Substitutions in a minibinder against a DUF2188 domain-containing protein

The target is a DUF2188 domain-containing protein from Bacillota: MPWTEKDYPDAMKNLEEKTRNKAIEIANSLLDDDYDEPRSIAIAITQAKEWASKIKIIQANGDHQHVVPHNGQWAILREGNERVSHVYDTKEEALKKAKEMGKNENVRVIVHKKDGKIQDNLIP

The starting minibinder is: DPEEADINARTLLYTSAYALSLADELSDERKAELLERAKTSARRVLANPRISEEVRREARQLYDALIAFERTGSTADFFRFLSSQ

All structures and outcomes here are computed predictions of the interface, not measurements.

1. The first mutant makes N8→E and E25→D in the starting binder and scores about level with it. Binder position 8 gives up its hydrogen bond to target N71, while the shorter acid at 25 still touches target I55 but loses its salt bridge to target K18. Neither polar link seems essential. The template, meaning the best design so far, remains the starting sequence.

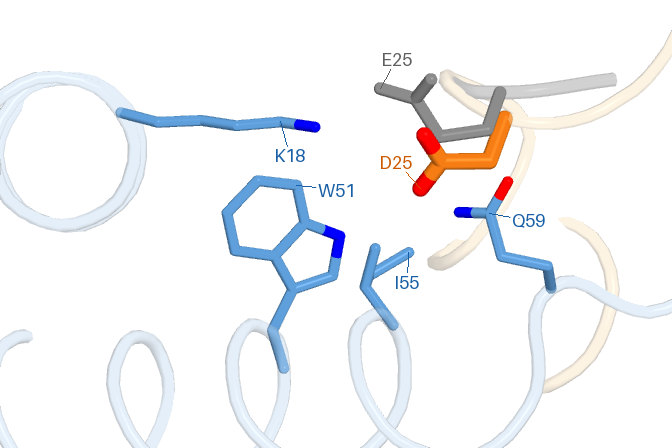
E25→D is shown with the old side chain in gray, the new one in orange, and target K18, W51, I55 and Q59 in blue. Here and below, any dashes link polar atoms that lie close in one sampled model; only those that persist from model to model count as bonds in the text.

2. Y18→D with A19→Y leaves predicted binding about the same. The aspartate abandons the ring's contacts with target H64, H66, E79 and I110 but forms a salt bridge to target K54. The new tyrosine meets target I57 and I58 and hydrogen-bonds to target E79. The binder shifts position, and gains may offset losses. Neither substitution is kept.

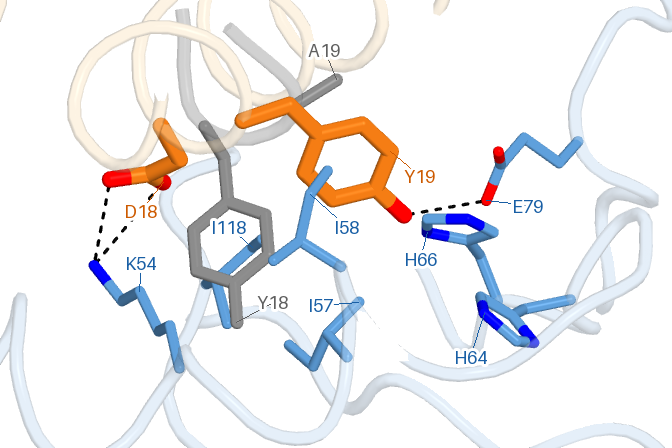
Y18→D and A19→Y are shown with target K54, I57, I58, H66 and E79.

3. T15→V with I51→F is predicted to boost binding. Threonine touches target H66, L77 and E79, whereas the similarly sized but nonpolar valine keeps only the histidine contact. Binder position 51, in a loop, has no stable contact before or after. Elsewhere, binder R10 gains a hydrogen bond to the backbone of target D115, and binder R44 loses its salt bridge to target E82. Removing a hydroxyl may make position 15 easier to bury, though either substitution could be responsible. This mutant becomes the template.

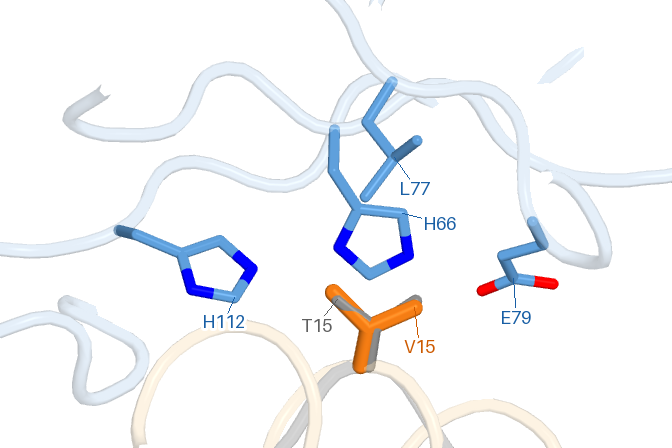
T15→V is shown with target H66, L77, E79 and H112.

4. The calculation disfavors V15→N with F79→D, so the template stands. Asparagine adds hydrogen bonds to target H66 and the backbone of target G80. In binder helix 4, however, a ring resting against target I26 and W51 gives way to an acid paired with target K22, and binder D24 loses its own bridge to that lysine. The new polar links may not repay the lost hydrophobic contact.

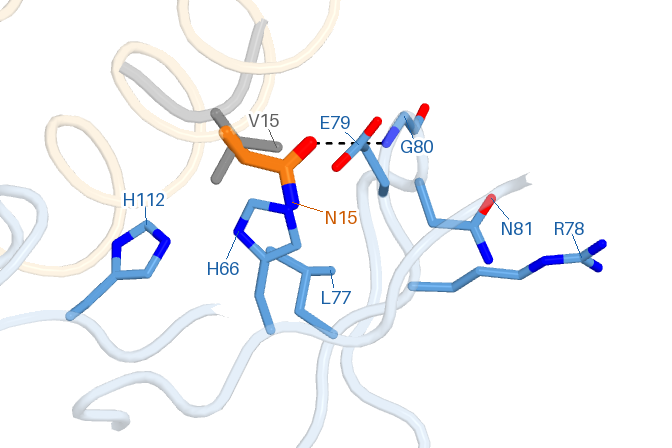
V15→N is shown with target H66, L77, E79 and G80.

5. A mutant carrying L12→I and Y14→F scores below the template and is dropped. Both sit in binder helix 1, where position 12 still only grazes target L77 and position 14 still lies against target K117 and I118. The tyrosine hydroxyl may matter, or isoleucine may suit the helix less well, but the contacts do not explain the result.

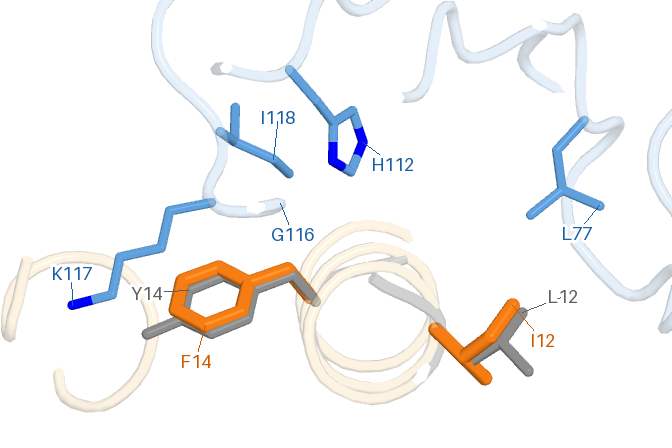
Y14→F and L12→I are shown with target L77, K117 and I118.

6. V15→Y and D24→E together come out behind in the prediction and are not kept. Tyrosine reaches beyond target H66 to hydrogen-bond with the target backbone at R78, G80 and N81. Glutamate preserves the salt bridge to target K22, but neighboring binder E25 loses its bridge to target K18. Extra contacts need not mean a better fit, and the large ring may be awkward to accommodate.

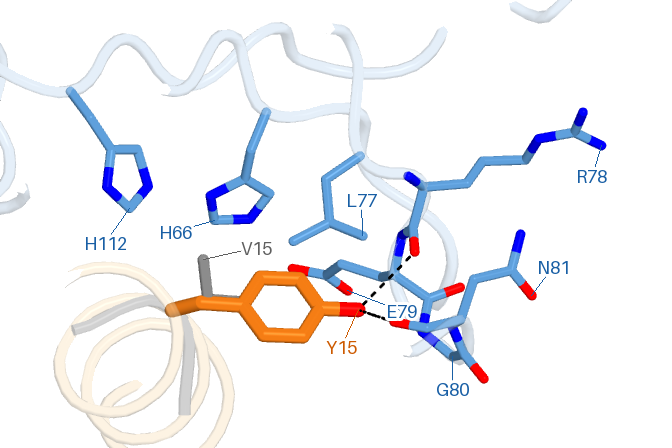
V15→Y is shown with target H66, R78, G80 and N81.

7. Pairing R10→S with L12→M is predicted to diminish binding, leaving the template unchanged. Arginine lies along target G116 and K117 and hydrogen-bonds to the backbone of target D115, which serine scarcely reaches. Methionine makes fuller contact with target L77, but binder Y14 parts from target I118. A looser hold on this target loop plausibly outweighs the gain.

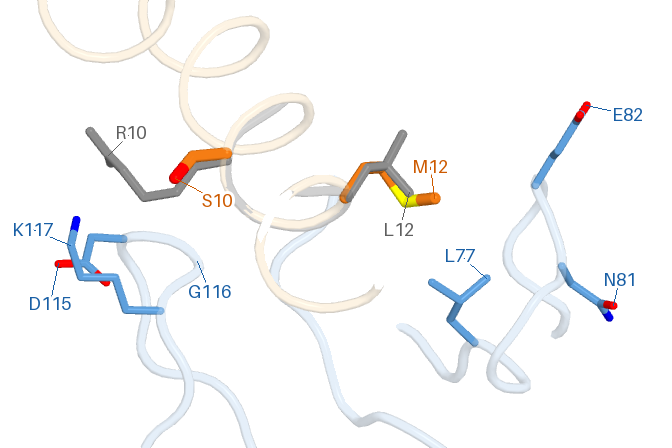
R10→S and L12→M are shown with target L77, D115, G116 and K117.

8. With Y18→L and L26→Y, the calculation shows no clear preference, and the template stays. Leucine at binder position 18 retains contact with target K54, H66, I110 and I118, although it loses target H64, E79 and a hydrogen bond to target R108. In the binder's loop, tyrosine settles against target I58, previously only brushed. A smaller hydrophobic residue at 18 thus appears tolerable, at least in this pairing.

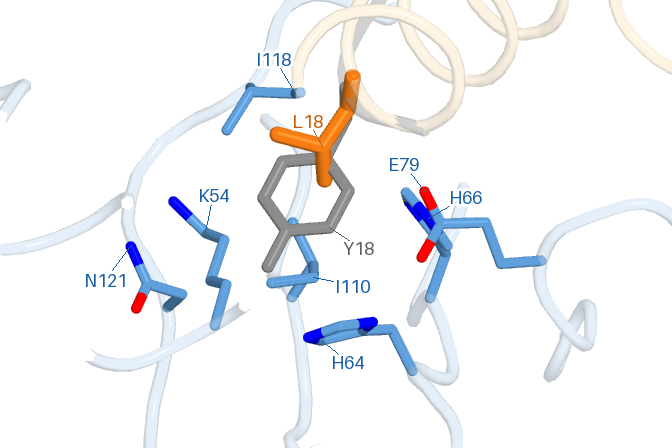
Y18→L is shown with target K54, H66, I110 and I118.

9. Combining V15→Y with L22→Y makes the design less likely to bind, by the model, and both are discarded. Binder Y15 again hydrogen-bonds to the target backbone, and binder Y22 adds target W51 to its contacts with target K54 and I58. Meanwhile, binder Y18 loses touch with target E79. Both mutants with tyrosine at 15 fall behind, which suggests crowding, though neither isolates that substitution.

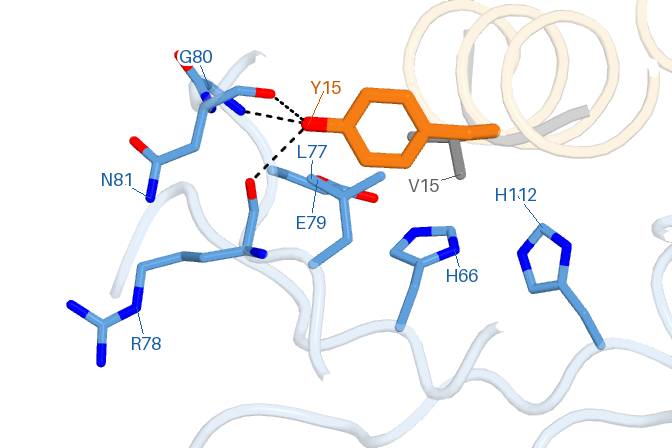
V15→Y is shown with target H66, L77, R78, E79 and G80.

10. I7→E with Y14→F scores far below the template, which is retained. Isoleucine sits against target P69 and D115, while glutamate finds no lasting partner and may be repelled by that aspartate. Phenylalanine keeps the contacts with target K117 and I118 and adds target H112. Since Y14→F also appears in the milder setback of mutant 5, losing binder I7 probably contributes to this larger one.

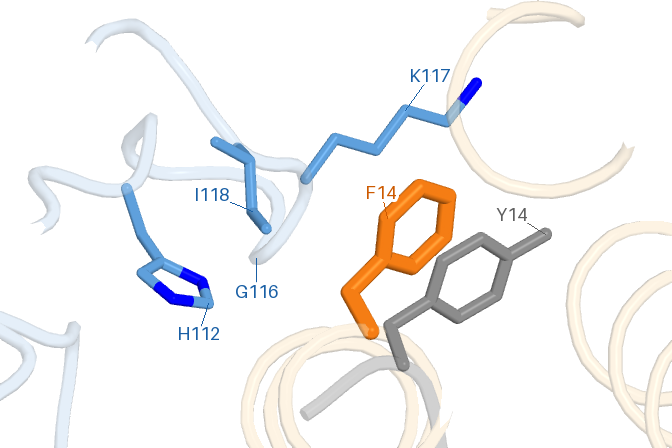
Y14→F is shown with target H112, K117 and I118.

11. R37→Y plus T75→Y is strongly disfavored by the calculation and is set aside. In binder helix 2, position 37 moves its hydrogen bond from the backbone of target G80 to that of target N81. In helix 4, position 75 trades a hydrogen bond to target K22 for contact with target E25. Binder E58 also loses its salt bridge to target K117, so the bulky rings may disturb the fit beyond their own sites.

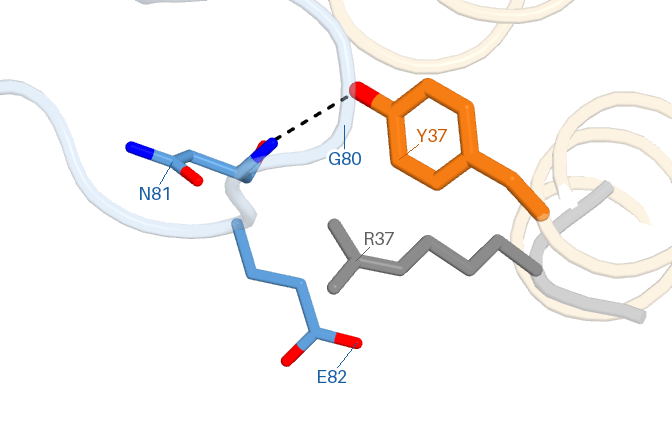
R37→Y is shown with target G80, N81 and E82.

12. The mutant with R10→D and R80→N comes out far behind in the prediction and is not carried forward. Aspartate forms a salt bridge to target K117 but forfeits the hydrogen bond to the backbone of target D115. Asparagine hydrogen-bonds to target S29 but no longer rests on target L30 and D33. Taken with mutant 7, this suggests that arginine's reach at binder position 10 is worth more than a simple charge match.

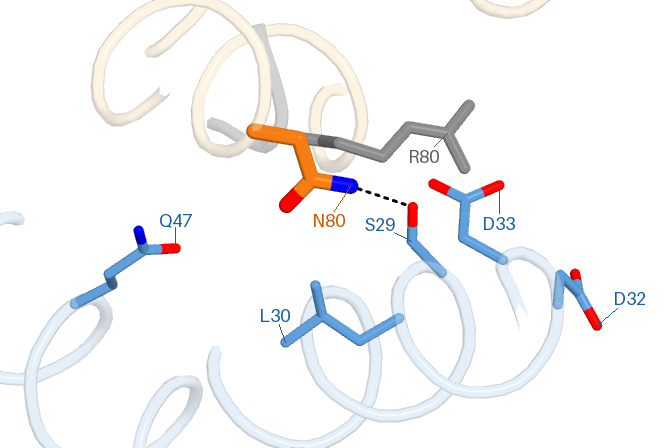
R80→N is shown with target S29, L30 and D33.

13. Y14→D with E58→D is expected to diminish binding, so the template holds. Binder D14 still touches target K117 and I118, even bonding to the latter's backbone, but offers much less nonpolar surface than a ring. In binder helix 3, shortening the acid at 58 breaks its salt bridge to target K117. Either loss could account for the outcome.

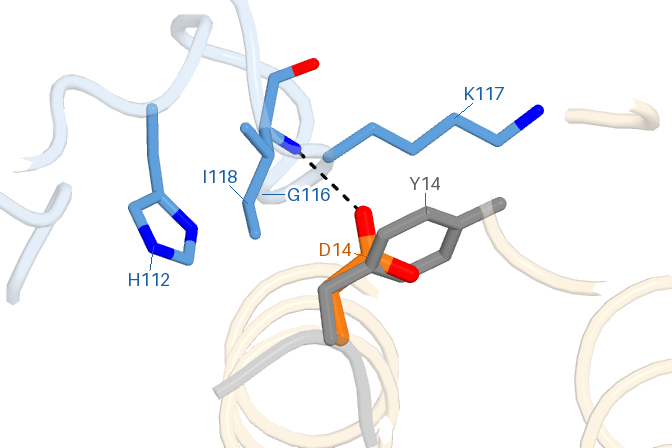
Y14→D is shown with target H112, G116, K117 and I118.

14. L12→P and E54→Q give a mutant that scores below the template and is dropped. The original residues only skim target L77 and K117, respectively, and their replacements make no persistent contact. So little is lost at the interface that a likelier cause is proline, which lacks the backbone hydrogen-bond donor that helix 1 would normally use.

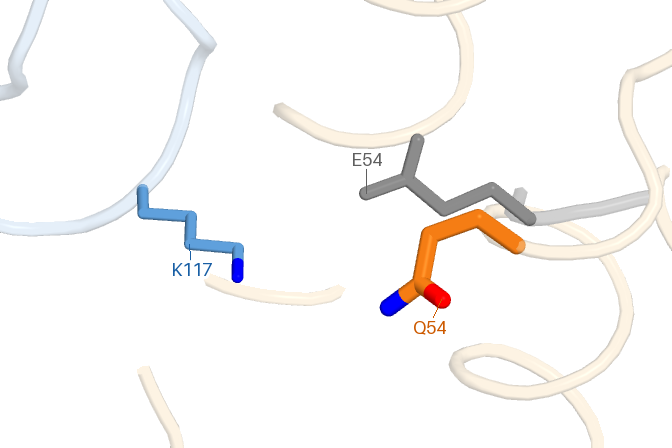
E54→Q is shown with target K117.

15. By the model, E54→K with E58→F is less likely to bind, and neither is adopted. Both helix 3 acids near target K117 disappear, along with the salt bridge from binder position 58, and neither replacement engages the target. Binder R10 also stops lying against target G116 and K117. Negative charge near this lysine may help organize the surrounding contacts.

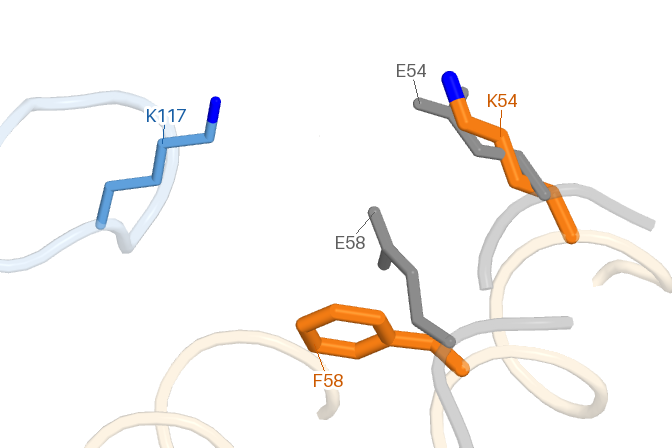
E58→F and E54→K are shown with target K117.

16. K31→R with R44→H comes out ahead in the prediction and becomes the template. Neither of these helix 2 positions holds a stable contact with the target, before or after. The gain in contacts lies elsewhere, where the backbone of binder S27 now hydrogen-bonds to target N61. The effect may be indirect, perhaps through the seating of the loop before helix 2, and cannot be assigned to one substitution.

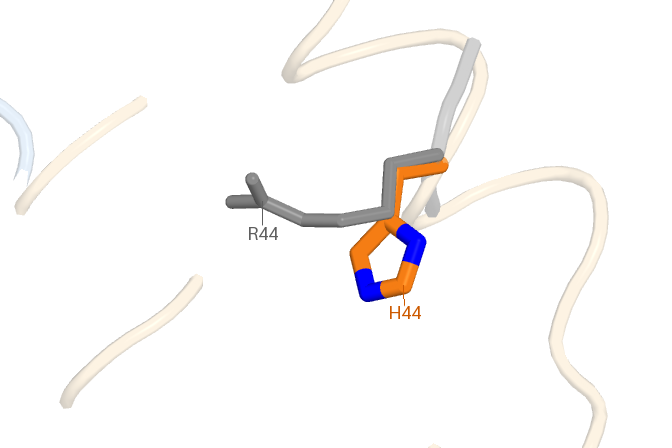
R44→H is shown with no target residue near enough to draw.

17. E4→I with D24→M is predicted to diminish binding sharply, and the template is kept. Binder E4 hydrogen-bonds to the backbone of target N71 and G72, while binder D24 pairs with target K22. The nonpolar replacements make neither link, and the binder docks differently, with isoleucine against target L77 and E82. These acids at opposite ends of helix 1 may help fix its placement.

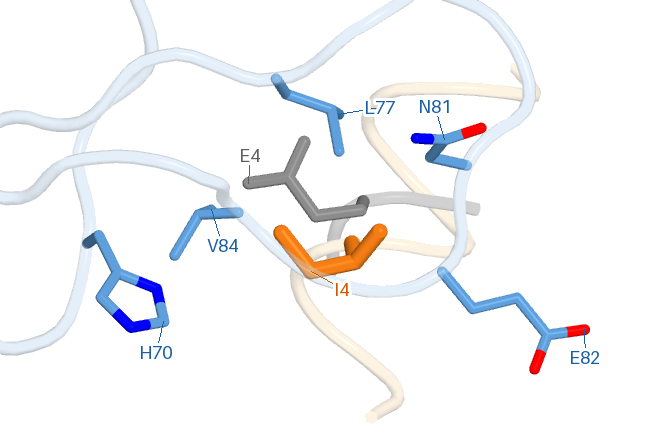
E4→I is shown with target H70, L77 and E82, with the old binder superimposed on the new pose.

18. Y18→L with L26→I is disfavored by the calculation and is not kept. Leucine retains target I110 and I118 and picks up target K54, but loses target H64, H66 and E79. Binder position 26 leaves target N61, and the backbone bond from binder S27 to that residue goes too. Because Y18→L is tolerated in mutant 8, the difference may lie in the residue at 26 or in the newer template's loop contacts.

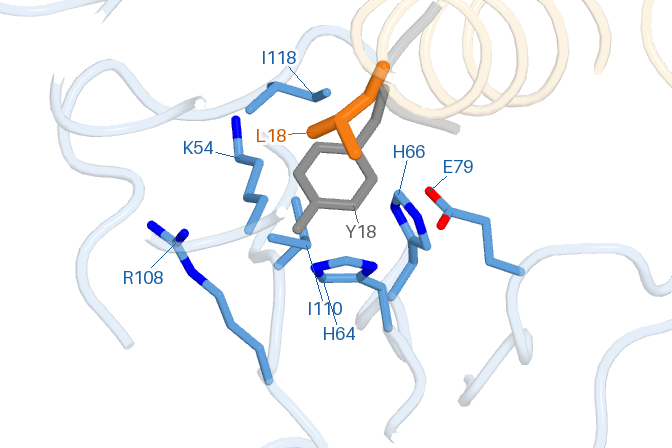
Y18→L is shown with target K54, H64, H66, E79, I110 and I118.

The best design is mutant 16, which carries T15→V, K31→R, R44→H and I51→F and scores far above the start in the prediction: DPEEADINARTLLYVSAYALSLADELSDERRAELLERAKTSARHVLANPRFSEEVRREARQLYDALIAFERTGSTADFFRFLSSQ

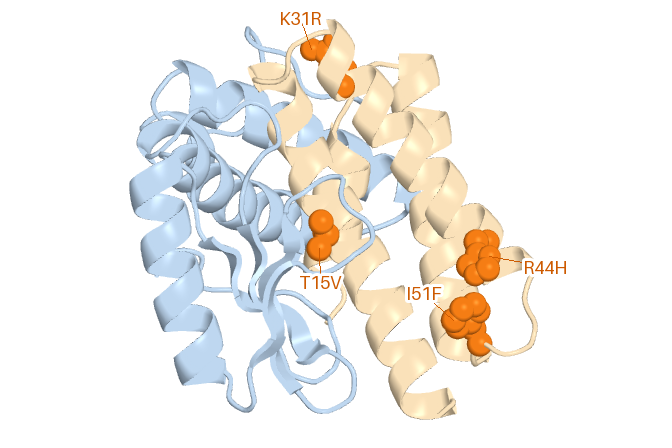
The whole final complex is shown with the target in pale blue, the binder in pale orange and the side chains that differ from the start as orange spheres.

The predictions favor a binder whose first helix carries much of the interface, although paired substitutions make each positional preference an inference. That helix presents a hydrophobic I7 to target P69, a long R10 to the backbone of target D115, and Y14 to target K117 and I118. Binder position 15 does best with a small nonpolar residue beside target H66. Position 18 suits a tyrosine spanning target H64, H66, E79, I110 and I118, though smaller residues are tolerated when a new tyrosine appears at binder position 19 or 26.

Around this center, the model favors keeping binder acids at 4, 24 and 58, facing the target's N71 and G72 backbone, K22 and K117, respectively. It also favors binder L26 and S27 against target N61, and binder R37 at target G80. In helix 4, the preferred residues are a small polar T75 by target K22, an aromatic F79 against target W51, and a long, basic R80 by target S29 and D33.

The calculations argue against proline in helix 1, tyrosine at binder positions 15, 37 or 75, acids in place of binder I7 or F79, and shortening binder R10. Added hydrogen bonds or salt bridges often accompany a poorer prediction, whereas both favored mutants preserve most of the interface and include substitutions away from direct contact.